Q: The target is 2-amino-4-hydroxy-6-hydroxymethyldihydropteridine pyrophosphokinase from Deferribacterales, with this sequence: MNSVRRIILALGSNIGDRERNFADALKALSSLIIIDKVSSVYSTASLLRDGQADYYNICCSGCTGLSTDKLLTFIKKTEKELGREQSARWQSRLIDIDIIDFGGEIHESEGLAVPHKETANRSFVLYPLRDVDADYVHPVSGMSIDRLIAGLKDDLDIKKIGDLSWR

The starting minibinder is: DEEIEAIIFFNLMKQAFDLAYEIESKEKLIRSEIIDMIFKMQGENGIEKLEKLIKKLEKELEKQK

A: All structures and outcomes here come from computational prediction, and none is measured experimentally.

Q: Round 1 makes A6L+I35M in the binder. What happens?

A: The pair ranks higher and becomes the running best. In helix 1, A6 touches only the target's N2, while L6 also reaches S3 and V4. In helix 2, I35 grazes the target, whereas M35 rests against its I34, D36 and C63. The longer hydrophobic side chains probably fill gaps, though their shares cannot be separated.

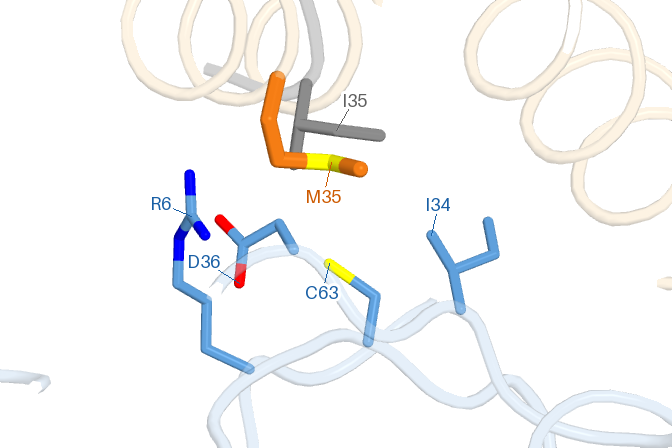
I35M beside the target's R6, I34, D36 and C63, with the old side chain gray, the new one orange and target residues blue. Dashes in these pictures mark polar contacts in a single prediction; the text follows the consensus of the predictions, so the two can differ.

Q: Round 2 tries F10W+F17N.

A: It ranks far lower, with no reliable binding arrangement. F10 lies on the target's V4, L32, I33, I34, C63 and T64, and F17 on its I34 and D36. Tryptophan may be too bulky for that largely hydrophobic patch, or asparagine too small and polar to replace a ring.

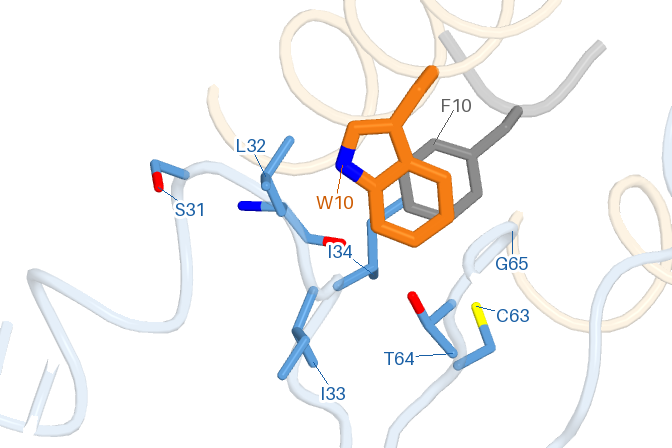
F10W with the target's S31, L32, I33, I34 and nearby residues.

Q: What about E33K in round 3?

A: It is predicted to be harmful. Neither side chain at this helix 2 position holds a contact with the target. The binder's F10 gains the target's G65 and M35 loses the target's D36, but these shifts offer no clear explanation.

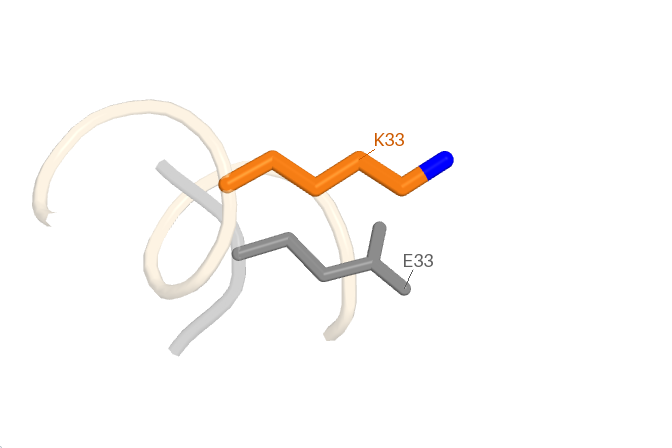
E33K, with no target residue near enough to draw.

Q: How does M35R+F39Q fare in round 4?

A: The pair is expected to reduce affinity sharply, and the model cannot place the binder with confidence. M35 covers the target's I34, D36 and C63, and F39 its V4, R5 and R6. Charged and polar replacements probably strip helix 2 of its hydrophobic grip.

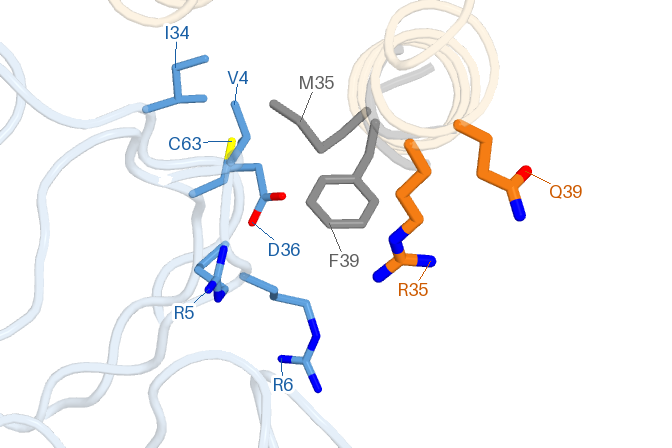
M35R+F39Q among the target's V4, R5, R6, I34, D36 and C63.

Q: Round 5 brings L6E+F10L.

A: This ranks much lower, and the docking is uncertain. Glutamate puts a charge where L6 meets the target's N2, S3 and V4, and leucine offers less surface than F10's broadly packed ring. Either could be responsible.

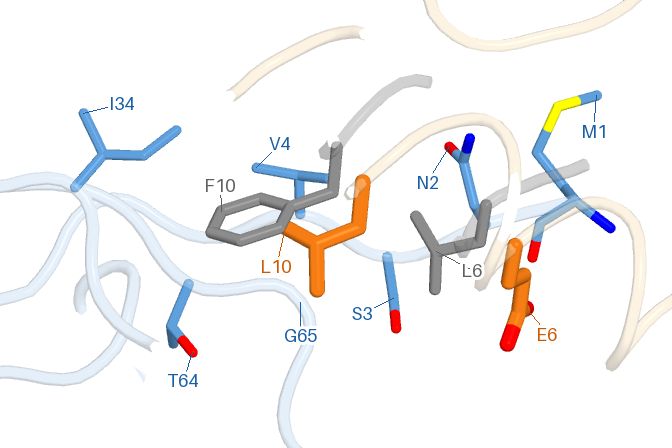
L6E+F10L near the target's N2, S3, V4, I34 and T64.

Q: And L6F in round 6?

A: It ranks lower. F6 keeps leucine's partners and adds the target's G65, but F10 comes off the target's L32 and I33, and M35 off its I34. The ring seems to win its extra contact by displacing more useful ones.

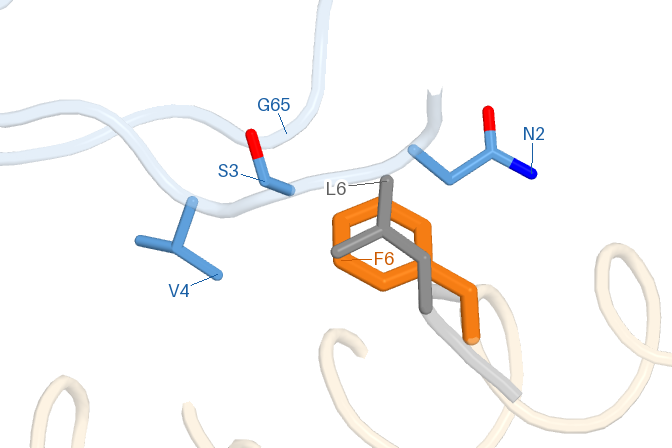
L6F with the target's N2, S3, V4 and G65.

Q: Round 7 tests F9L+M13F.

A: The combination is predicted to be harmful. F9 touches the target's V4, and M13 its V4, I34 and C63, yet both replacements reach only its M1. F10 also loses the target's L32 and I33. Despite new contacts elsewhere, helix 1 appears less well seated, perhaps because a rigid ring cannot fit where methionine bends.

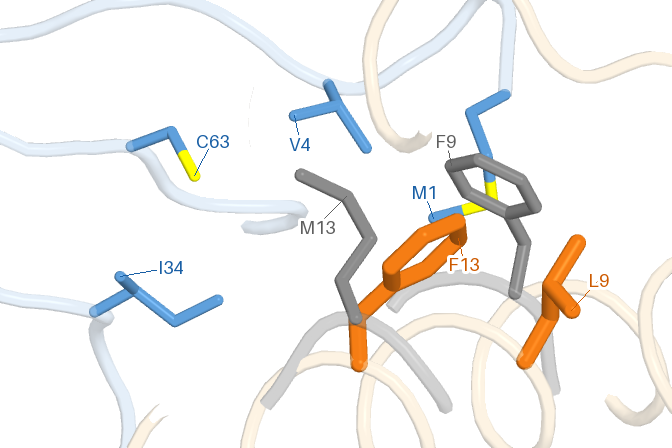
F9L+M13F with the target's M1, V4, I34 and C63.

Q: What does Y21F do in round 8?

A: It is predicted to be harmless, ranking about level, and the running best keeps tyrosine. Both rings lie against the target's R167, which suggests that the hydroxyl adds little.

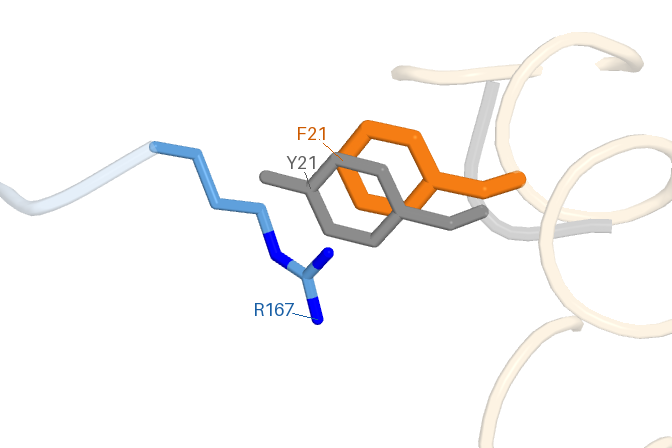
Y21F beside the target's R167.

Q: Round 9 makes I4E+F17M.

A: The pair is expected to enhance affinity and is carried forward. Binder position 4 has no lasting target contact either way, though glutamate should suit an exposed site. M17 keeps F17's contact with the target's I34 but leaves its D36. M13 and M35 each lose a contact too, so the contacts do not explain the gain.

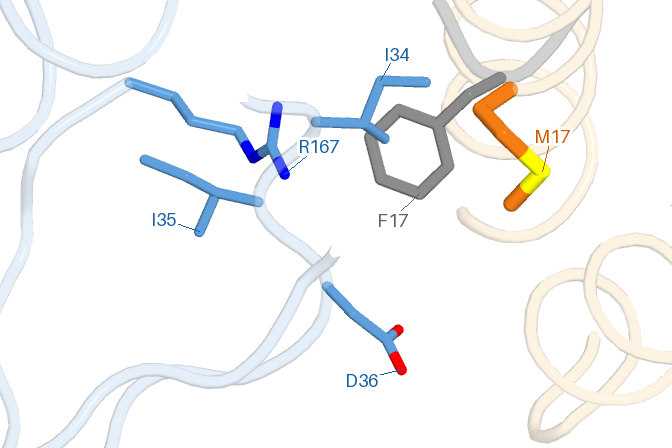
F17M with the target's I34, I35, D36 and R167.

Q: What comes of R31Q+Q42W in round 10?

A: It ranks far lower. R31, in helix 2, forms a salt bridge with the target's D36, which neutral Q31 only brushes. Q42, in a loop, touches the target's V4 and hydrogen bonds to its backbone, while W42 holds no contact. Losing both polar anchors probably outweighs the extra packing that M35 picks up.

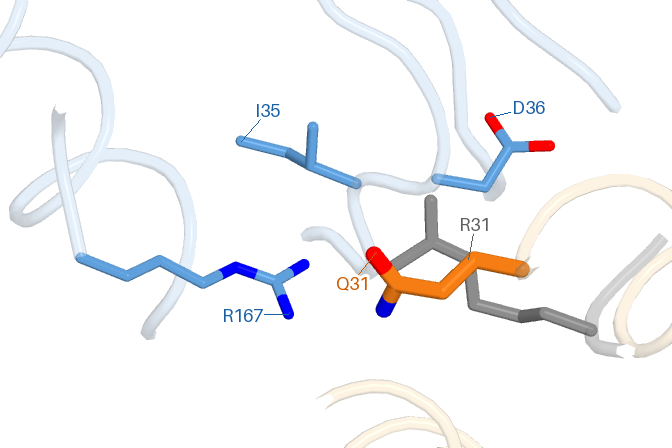
R31Q near the target's I35, D36 and R167.

Q: Round 11 tries F9H+M13V.

A: It is predicted to be very harmful, leaving no dependable model of the complex. Histidine is more polar than the F9 that touches the target's V4. Valine is shorter than M13 and less favorable in a helix, so it may fail to reach the target's I34 and C63.

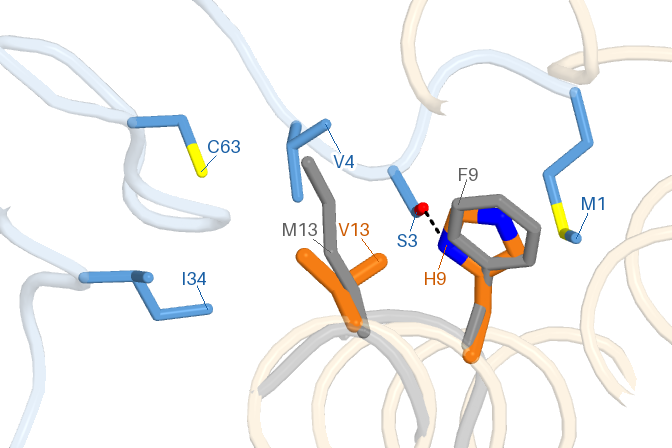
F9H+M13V near the target's M1, S3, V4, I34 and C63.

Q: And F39L in round 12?

A: This ranks higher and joins the running best. F39 spans the target's V4, R5, R6 and C63, while L39 packs mainly on V4. Meanwhile, the binder's S32 gains a hydrogen bond to the target's D36, and M35 gains its I34 and G62. A smaller side chain that is still hydrophobic may let helix 2 settle closer.

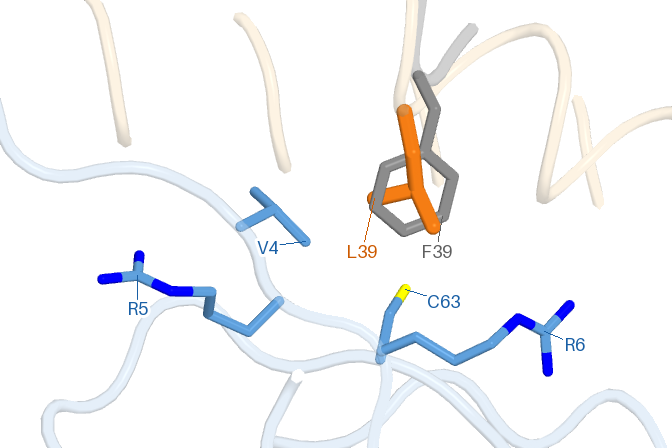
F39L with the target's V4, R5, R6 and C63.

Q: Round 13 makes I30S+Q64L.

A: The pair is predicted to be helpful, and both mutations stay. Neither binder position 30, in a loop, nor 64, in helix 3, contacts the target steadily before or after. A backbone hydrogen bond appears between the binder's S32 and the target's R6. Serine might help by shaping the start of helix 2, but it is not tested alone.

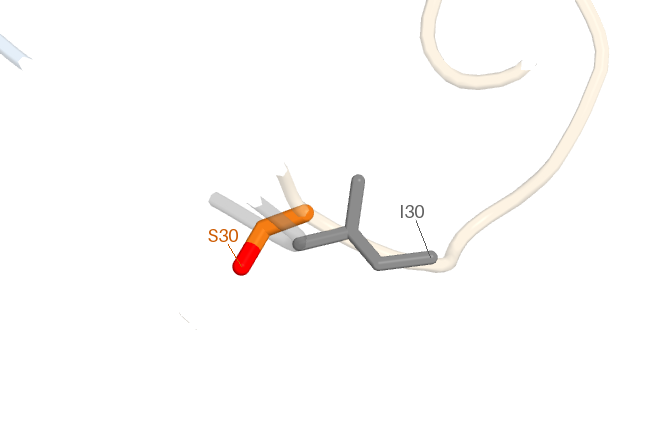
I30S, with no target residue within drawing range.

Q: How does F9V do in round 14?

A: It is expected to reduce affinity. Both side chains only skim the target's V4, but the neighboring M13 moves off the target's I34 and C63 and onto V4. F9 may therefore matter by holding helix 1 in position.

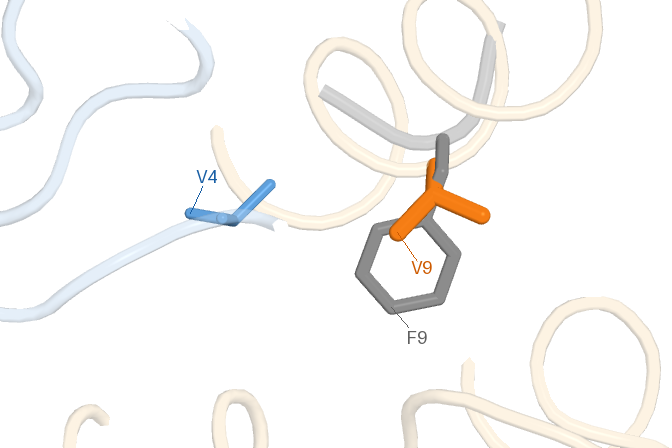
F9V beside the target's V4.

Q: Round 15 tests E62K.

A: It ranks about the same and is not kept. Neither residue at this helix 3 position engages the target, which may be why the charge reversal is tolerated.

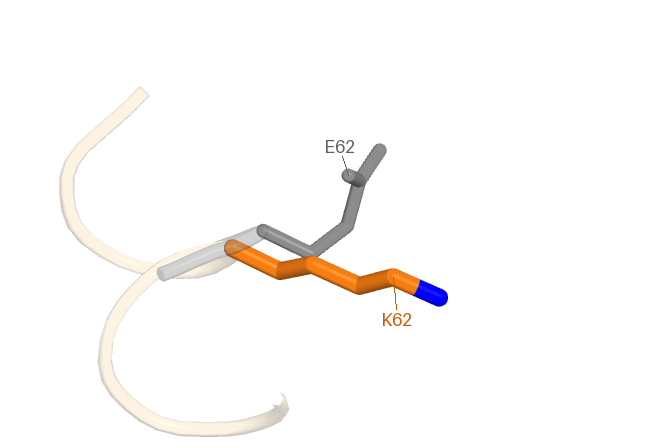
E62K, with no target residue close enough to show.

Q: What about Y21F+K26L in round 16?

A: The pair ranks much lower. F21 still meets the target's R167, and position 26, in helix 1, touches the target with neither side chain. The binder's S32 loses its backbone hydrogen bond to the target's R6. Since Y21F alone is predicted to be harmless in round 8, suspicion falls on K26L, perhaps acting through the binder's fold.

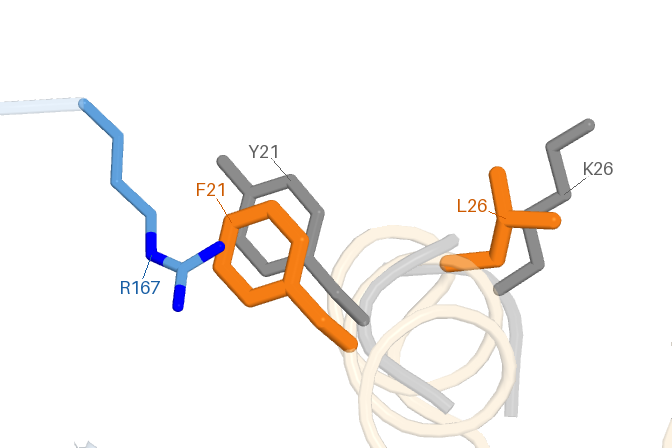
Y21F+K26L with the target's R167.

Q: Round 17 tries Y21F+I34L.

A: This is predicted to be harmless, and the running best is unchanged. The ring again rests on the target's R167, and the binder's position 34, in helix 2, exchanges similar hydrophobic residues without a steady target contact.

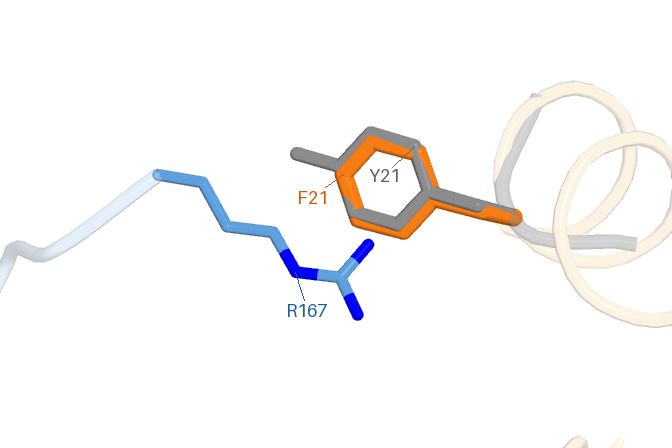
Y21F next to the target's R167.

Q: And S32D+D36L in round 18?

A: A large reduction in affinity is expected. The binder's S32 hydrogen bonds to the target's R6 and D36. D32 instead sets a negative charge beside that aspartate, although it gains a salt bridge to the target's K37. The binder's own D36 forms a salt bridge with the target's R6, which L36 cannot. Repulsion and lost polar bonds probably both contribute.

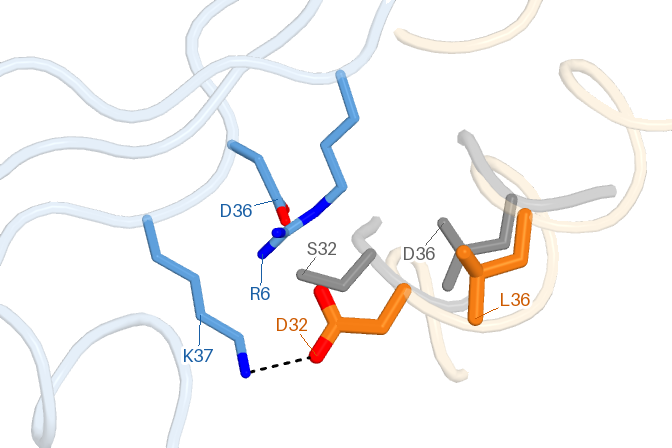
S32D+D36L with the target's R6, D36 and K37.

Q: Round 19 makes K26L+L53E.

A: It ranks far lower. Neither position holds a target contact before or after, so the contacts give no reason. Glutamate could disturb packing around helix 3, and K26L again accompanies a large drop, but neither is isolated.

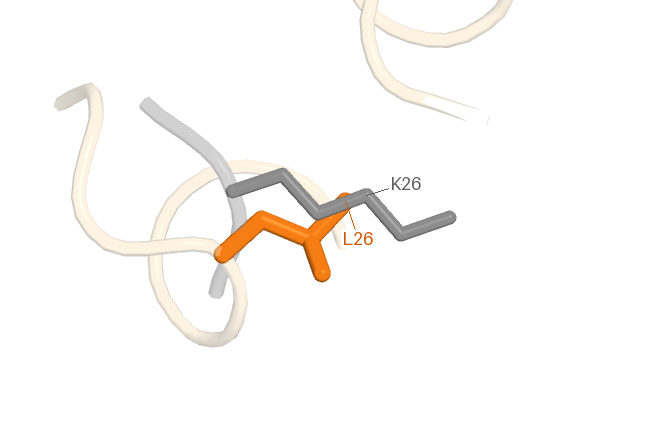
K26L, with no target residue near enough to appear.

Q: Which design is best overall?

A: The one from round 13, carrying I4E+A6L+F17M+I30S+I35M+F39L+Q64L. It ranks far higher than the start, and its interface is predicted with confidence. Its sequence is: DEEEELIIFFNLMKQAMDLAYEIESKEKLSRSEIMDMILKMQGENGIEKLEKLIKKLEKELEKLK

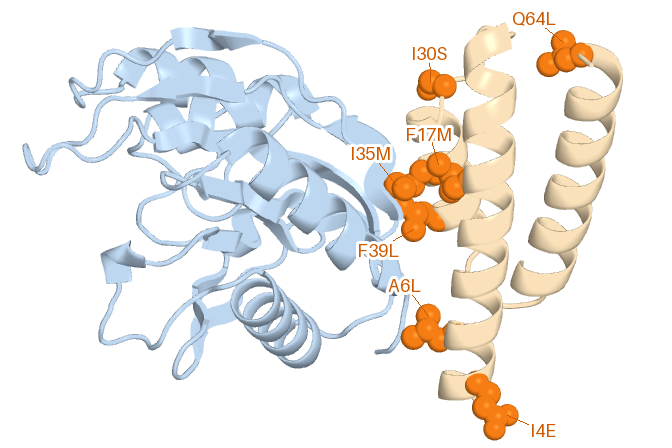
The final complex, with the target pale blue, the binder pale orange and side chains that differ from the start as orange spheres.

Q: What does this target want from a binder?

A: The predictions favor hydrophobic cover over the target's V4, I34 and C63, sized to fit. In helix 1, the binder's F10 makes the broadest contact, supported by leucine at 6, phenylalanine at 9 and flexible methionines at 13 and 17. Either tyrosine or phenylalanine at 21 suits the target's R167. Helix 2 supplies methionine at 35 and leucine at 39.

Polar anchors complete the predicted interface: the binder's R31 and S32 meet the target's D36, its S32 and D36 meet the target's R6, and its Q42 bonds to the backbone of the target's V4.

The predictions argue against a ring at binder position 6 or 39, valine at 9, and lysine at 33. From paired mutations, they also caution against resizing 10 or 13, putting polar groups on the hydrophobic face, removing the polar anchors, and making K26L, even though that position makes no steady contact with the target.